User: The target is an HPt domain-containing protein: MSYIFPEHDLDLSFLFEIADGSDDFIVESIEMFLQQTPELLQTITTAIENKEWALVATASHKLKPNLGFFGMPISQATIQEVEIMAKEGASNPDLLVAKFKTVKQLVVSNLDRLVKIKADKEAGL

The starting nanobody, numbered sequentially along its chain, is: QLQLVESGGGLVQAGGSMRLSCAASRNISLMDVGWHRQAPGKQRELVAKILSKKIDYADSVKGRFTISRDNTKNTVYLQMNSLKVEDTAVYYCAAYNPFSGDTYWGQGTQVTVSS

The two are predicted to dock like this:
Amino acid sequence: MSYIFPEHDLDLSFLFEIADGSDDFIVESIEMFLQQTPELLQTITTAIENKEWALVATASHKLKPNLGFFGMPISQATIQEVEIMAKEGASNPDLLVAKFKTVKQLVVSNLDRLVKIKADKEAGL
Amino acid sequence: QLQLVESGGGLVQAGGSMRLSCAASRNISLMDVGWHRQAPGKQRELVAKILSKKIDYADSVKGRFTISRDNTKNTVYLQMNSLKVEDTAVYYCAAYNPFSGDTYWGQGTQVTVSS
Repeated sequence: MSYIFPEHDLDLSFLFEIADGSDDFIVESIEMFLQQTPELLQTITTAIENKEWALVATASHKLKPNLGFFGMPISQATIQEVEIMAKEGASNPDLLVAKFKTVKQLVVSNLDRLVKIKADKEAGL
Repeated sequence: QLQLVESGGGLVQAGGSMRLSCAASRNISLMDVGWHRQAPGKQRELVAKILSKKIDYADSVKGRFTISRDNTKNTVYLQMNSLKVEDTAVYYCAAYNPFSGDTYWGQGTQVTVSS
């Protein structure tokens, strides 16, 4: 079964290629994403509220490779824009907030999908 | 934090073999783990890396070096065969966590290949 959902900005093809038939690797990778990603999103949320742009940039930088690993290219490109805008001092903070809101919506929606995919893979172990 | 400890280095004659080990203080099964080397006066370069079952080698070591991992022991190995004087370097174990973006390094082990 394909785990490619372009309408949801989620494509697990790369994860599955790296796993190369190891369902344990897939399950553990999803679990790590589910554990760490909400904390990174919350860090960015709080940093934006406090106008801590260096922290926004640092946390966005950490989130970016994980989104690529899980095949979220729209989220990944958009969080890279957030990172760059924050590094430059967030001269247009309303645009930065709007872009982060888009990333948050896409990624949070995909957390639910990843929970179900993880459970499905666990059942096959 | 994660600690990486290399072992197995030393002196070997050209054409010989040597096996390096990198023991991790905790689970590294999801990490991109590899070996880098730094010869005197040169920049550190990638030798080999392994993520899950995907393995990459530097061109200069293909066919001579083999990386492998044993996740039950949290250990990664580098088998070095047909060693050349040019392989002389400090060999470092490195682990990259793609989920956190953090990289961890060992302190290195000297490999000296004599002619």

Expert: All structures and binding outcomes here are computed predictions, not assay measurements.

User: Binder Ser52, in CDR2, rests against target Ile18 and Phe25 and hydrogen-bonds to the Ala19 backbone. Say whether S52V raises binding.

Expert: It doesn't; it lowers predicted binding. No reliable pose emerges, possibly because valine adds a branch and removes the hydroxyl.

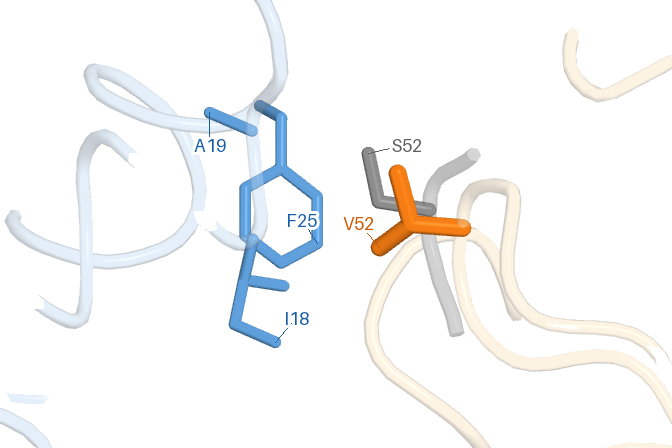
S52V beside target Ile18, Ala19 and Phe25, with the old side chain gray, the new one orange and target residues blue. Throughout, dashed lines are the polar contacts of just the one model drawn; the text counts only contacts that most of the models share.

User: Should S52F, replacing that same serine, be carried forward?

Expert: No; it is predicted to undermine binding. The binder's placement is uncertain, and a bulky ring may not fit so near the target backbone.

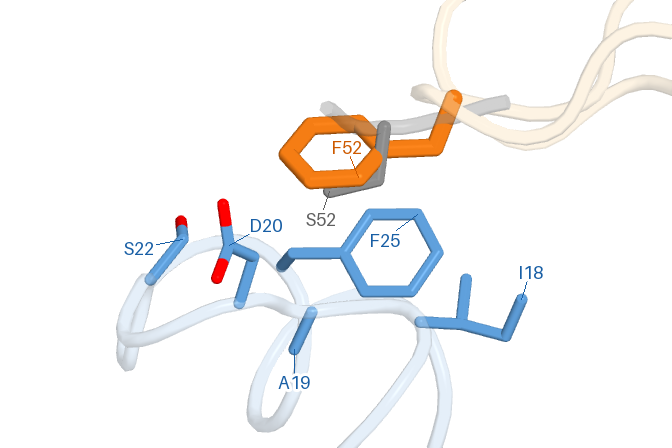
S52F with target Ile18, Ala19 and Phe25.

User: Binder Phe99, in CDR3, sits among target Ser29, Met32, Asn66, Phe69 and Phe70. Does F99L make it bind better?

Expert: No, it is predicted to bind worse, with no dependable pose. The shorter, branched leucine may fill this largely hydrophobic pocket poorly.

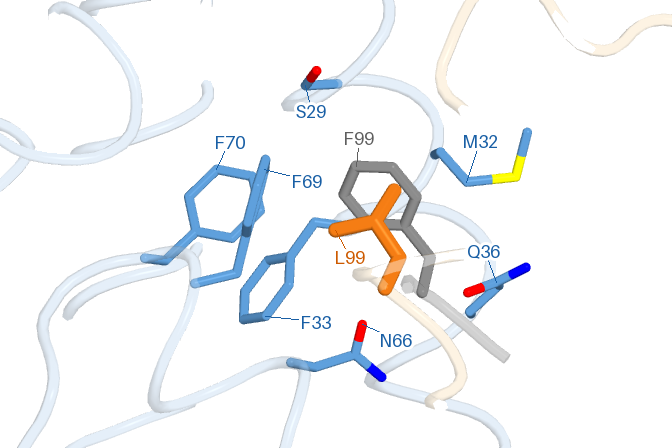
F99L with target Met32, Asn66, Phe69 and Phe70.

User: Binder Leu30, in CDR1, lies against target Phe25, Glu28 and Met32. Label L30Y as gain, loss or neutral.

Expert: A predicted loss. The complex is unresolved, but tyrosine's rigid ring may be too large here.

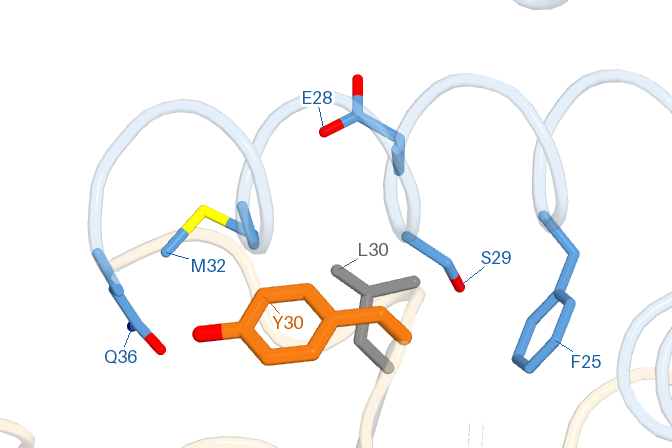
L30Y with target Phe25, Glu28 and Met32.

User: Binder Tyr96, in CDR3, only grazes target Pro65. Up, down or flat: binding after Y96K?

Expert: Down, in the prediction, and without a trustworthy pose. So faint a contact doesn't explain the drop.

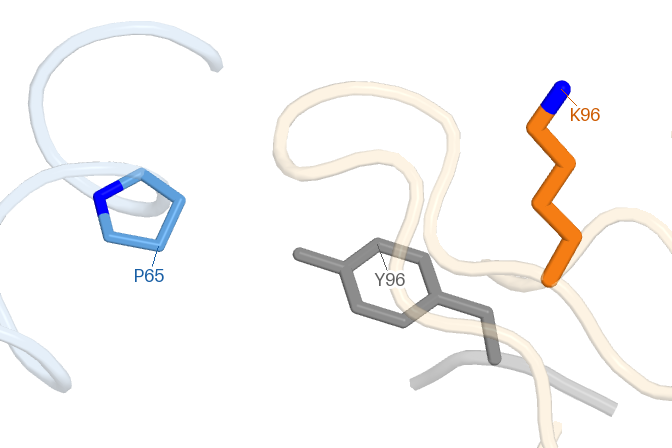
Y96K with target Pro65.

User: Back to binder Leu30, against target Phe25, Glu28 and Met32. Say whether L30F raises binding.

Expert: It doesn't; computed binding falls and the pose is uncertain. Both aromatic replacements fare worse, which suggests the trouble is the ring rather than tyrosine's hydroxyl.

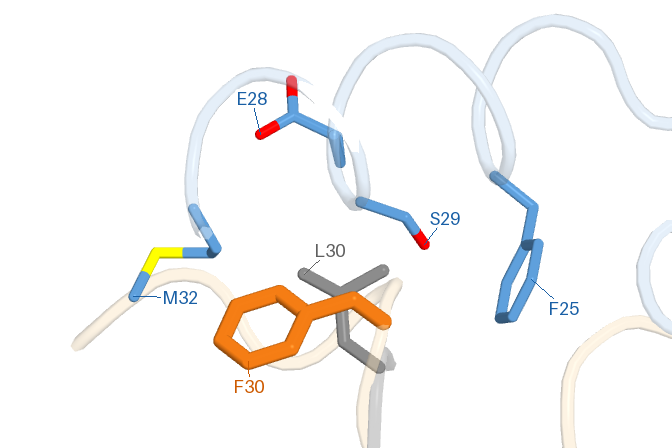
L30F with target Phe25, Glu28 and Met32.

User: Binder Pro98, in CDR3, just brushes target Pro65 and Asn66. Should P98Y be carried forward?

Expert: Yes; it is predicted to boost binding greatly, and it joins the parent sequence. Tyr98 lies against target Pro65 and Phe69. Binder Tyr96 also settles onto target Pro65 and binder Phe99 reaches target Phe33, although binder Ser52 loses its hydrogen bond to target Ala19. The ring probably covers hydrophobic surface that proline leaves exposed.

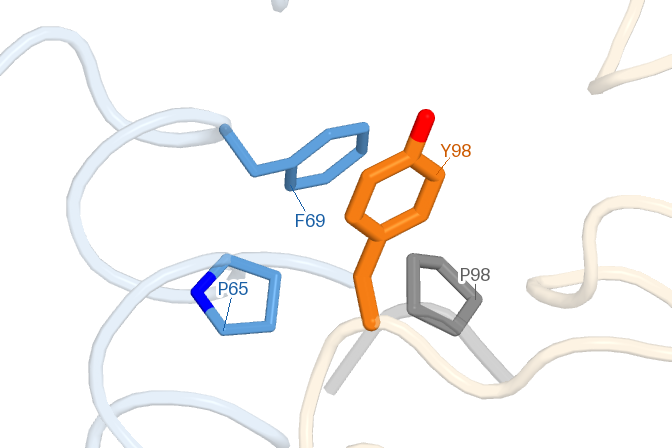
P98Y with target Pro65 and Phe69.

User: Binder Phe99 now contacts target Ser29, Met32, Phe33, Phe69 and Phe70. Does F99S improve binding?

Expert: No, modelled binding is far worse. Binder Ser99 only skims target Lys62 and Asn66, and a salt bridge from binder Lys54 to target Glu17 disappears. A small polar side chain probably leaves the pocket empty.

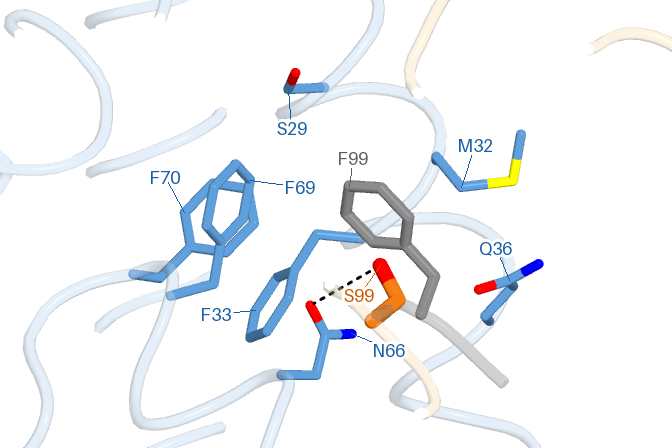
F99S with target Met32, Phe33, Phe69 and Phe70.

User: Binder Leu51, in CDR2, leans on target Ile18 and Phe25. Is L51I a gain, a loss or neutral?

Expert: A predicted gain, so the parent sequence takes it. Ile51 touches the same two residues. Binder Ser52 now nestles against target Ala19 and hydrogen-bonds to its backbone instead of Ile18's. Binder Tyr98 picks up target Phe14, while it and binder Tyr96 ease off target Pro65. Branching closer to the backbone may subtly reseat the binder.

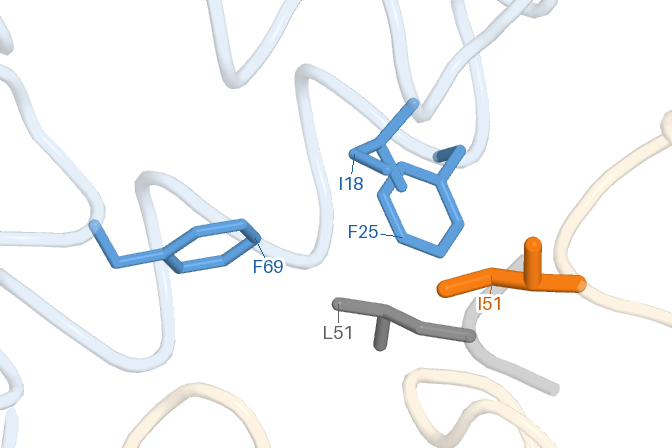
L51I with target Ile18, Phe25 and Phe69.

User: Binder Lys53, in CDR2, rests on target Ser22. Up, down or flat after K53Y?

Expert: Far down, by prediction, with no convincing pose. This target loop may accommodate a flexible lysine more easily than a stiff ring.

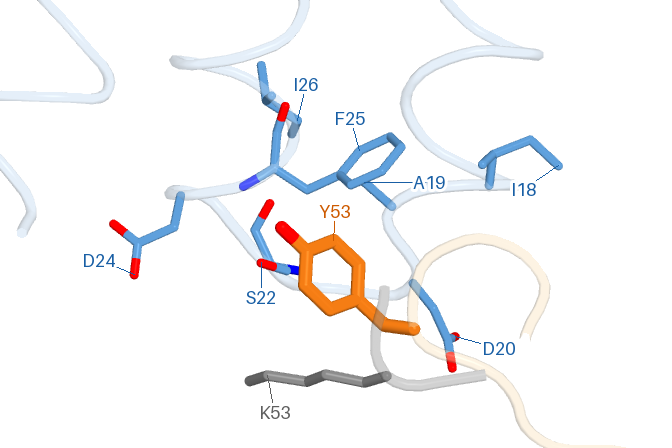
K53Y laid onto the parent sequence's pose, with target Asp20, Ser22 and Asp24.

User: Binder Ser52 hydrogen-bonds to target Ala19 and contacts it and Phe25, binder Lys53 meets target Ser22, and binder Lys54 grazes target Glu17 and Asp20. Say whether S52W + K53H + K54N raises binding.

Expert: It doesn't; predicted binding drops sharply, and no clear pose remains. Crowding by tryptophan and the loss of positive charge near acidic target residues are both plausible, but this round cannot separate the edits.

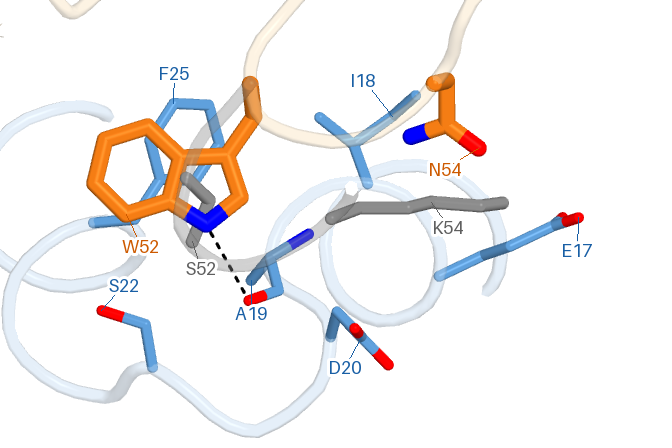
S52W + K54N with target Glu17, Ala19, Asp20 and Phe25.

User: Binder Leu30 currently touches target Phe25, Glu28, Ser29 and Met32. Should L30S be adopted?

Expert: No; it is expected to undermine binding severely. The binder cannot be placed reliably, and serine is probably too small and polar to cover this patch.

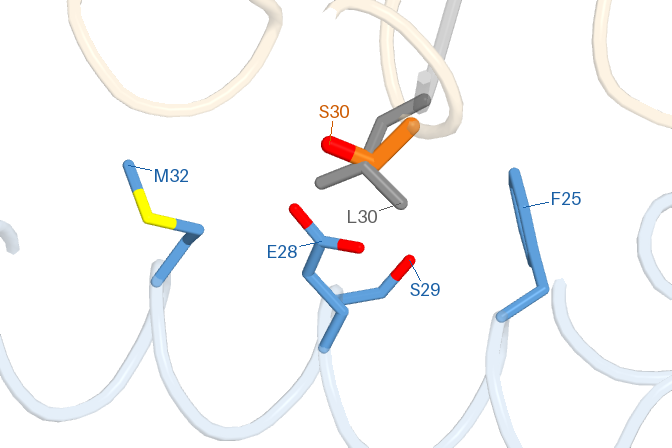
L30S with target Phe25, Glu28, Ser29 and Met32.

User: Binder Lys54 brushes target Glu17 and Asp20, and binder Tyr98 covers target Phe14, Ile18 and Phe69. Binder Phe99 fills its pocket, its backbone hydrogen-bonded to target Asn66. Does K54R + Y98P + F99R bind better?

Expert: No, it is predicted to bind far worse, without a settled pose. Undoing the favorable Tyr98 and putting a charge in a hydrophobic pocket could both contribute, though neither is isolated here.

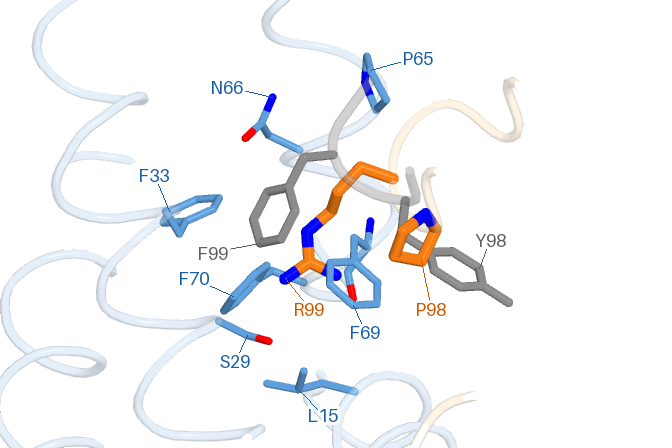
Y98P + F99R laid onto the parent sequence's pose, with target Phe33, Pro65, Phe69 and Phe70.

User: Binder Leu30 still lies on target Phe25, Glu28, Ser29 and Met32. With Ile51 and Tyr98 now in the parent sequence, label L30F as gain, loss or neutral.

Expert: A large predicted loss, again with no reliable pose. The changes elsewhere apparently make no room for a ring here.

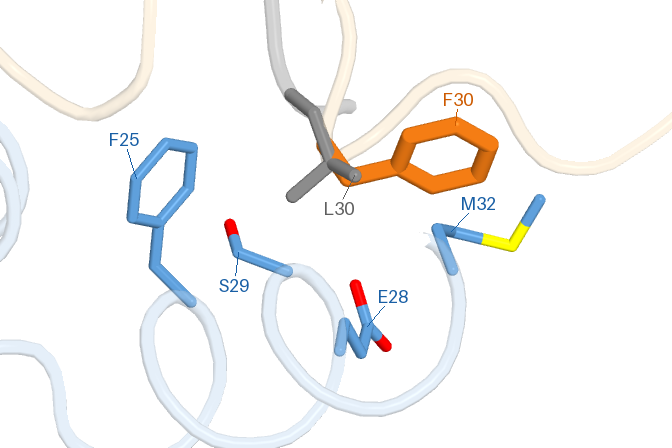
L30F with target Phe25, Glu28, Ser29 and Met32.

User: Up, down or flat after L30N, at that same leucine?

Expert: Steeply down in the prediction, with the placement in doubt. Asparagine is close to leucine in shape but polar, so hydrophobicity seems to matter as well as size.

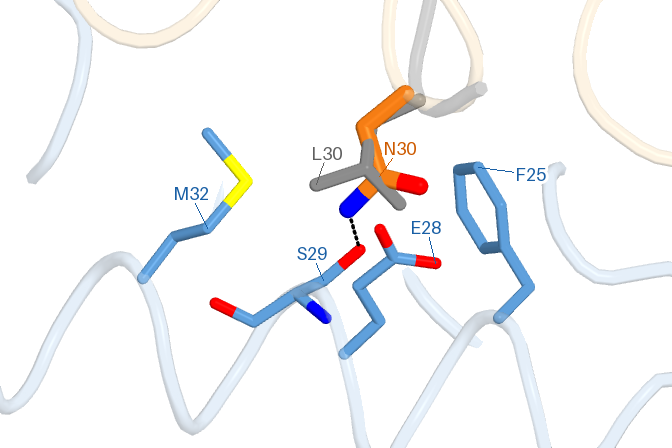
L30N with target Phe25, Glu28, Ser29 and Met32.

User: Binder Ser29, in CDR1, skims target Phe25 and Glu28, and binder Gly101, in CDR3, hardly meets target Pro65. Binder Phe99 contacts target Ser29, Met32, Phe33, Phe69, Phe70 and Asn66, hydrogen-bonding to the last through its own backbone. Say whether S29K + F99M + G101A raises binding.

Expert: It does, as modelled, and all three enter the parent sequence. Binder Lys29 forms salt bridges with target Asp24 and Glu28. Binder Met99 keeps the pocket contacts except target Ser29, and adds a backbone-to-backbone hydrogen bond with target Asn66. Binder Ala101 rests on target Pro65. Charge pairing, a flexible pocket residue and an added methyl could each help, but none can be credited alone.

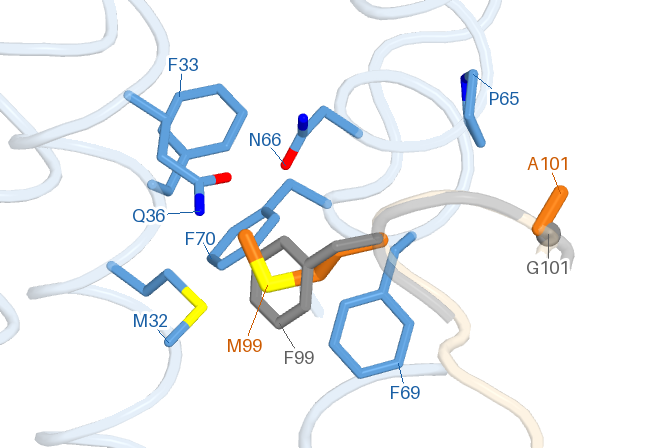
F99M + G101A with target Met32, Phe33, Pro65, Asn66 and Phe69.

User: Binder Ser52 holds target Ala19 and Phe25, binder Lys54 forms a salt bridge with target Glu17, and binder Met99 sits as just described. Should S52Y + K54N + M99Y be adopted?

Expert: No; it is predicted to weaken binding greatly. Binder Tyr52 spreads over target Ile18, Ala19, Ser22 and Phe25, hydrogen-bonding to Ser22 instead of Ala19. Binder Asn54 touches target Ile18, and the salt bridge is gone. Binder Tyr99 stays in the pocket but trades the bonds with target Asn66 for one to the target Ser29 backbone.

Elsewhere, binder Ile51 shifts from target Phe25 to Phe69, binder Lys53 moves from target Ser22 to Asp20, and binder Tyr98 leaves target Phe14. The larger rings may push the interface out of register, though each edit's share is unknown.

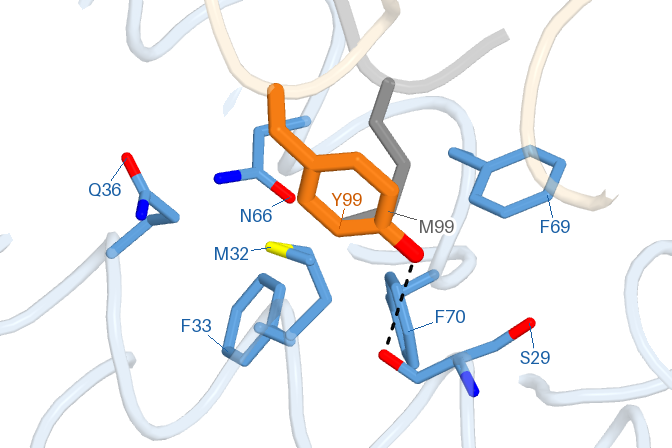
M99Y with target Ser29, Met32, Phe33, Asn66 and Phe69.

User: Which design ranks highest overall?

Expert: The one carrying S29K + L51I + Y98 from P98Y, together with F99M + G101A, is predicted to bind far better than the start: QLQLVESGGGLVQAGGSMRLSCAASRNIKLMDVGWHRQAPGKQRELVAKIISKKIDYADSVKGRFTISRDNTKNTVYLQMNSLKVEDTAVYYCAAYNYMSADTYWGQGTQVTVSS

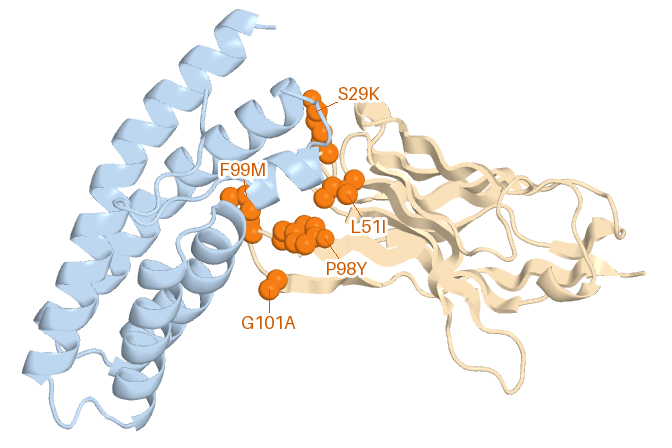
The whole final complex, with the target pale blue, the binder pale orange and side chains that differ from the start as orange spheres.

User: What does this target want from a binder?

Expert: The predictions favor a closely fitted hydrophobic center. In CDR3, that means tyrosine at 98 over target Phe14, Ile18 and Phe69, and methionine or phenylalanine at 99 in the pocket of target Met32, Phe33, Phe69 and Phe70. Around target Phe25, they favor aliphatic binder residues, Leu30 and Ile51, and a small binder Ser52 that hydrogen-bonds to the target Ala19 backbone.

At the edges, the top design pairs binder Lys29 with target Asp24 and Glu28, binder Lys54 with target Glu17, and binder Ala101 with target Pro65, though these positions change only in combined edits.

The predictions disfavor rings or small polar residues at binder position 30, added bulk at 52, and leucine or serine at 99. They also prefer binder Lys53 to tyrosine and binder Tyr96 to lysine.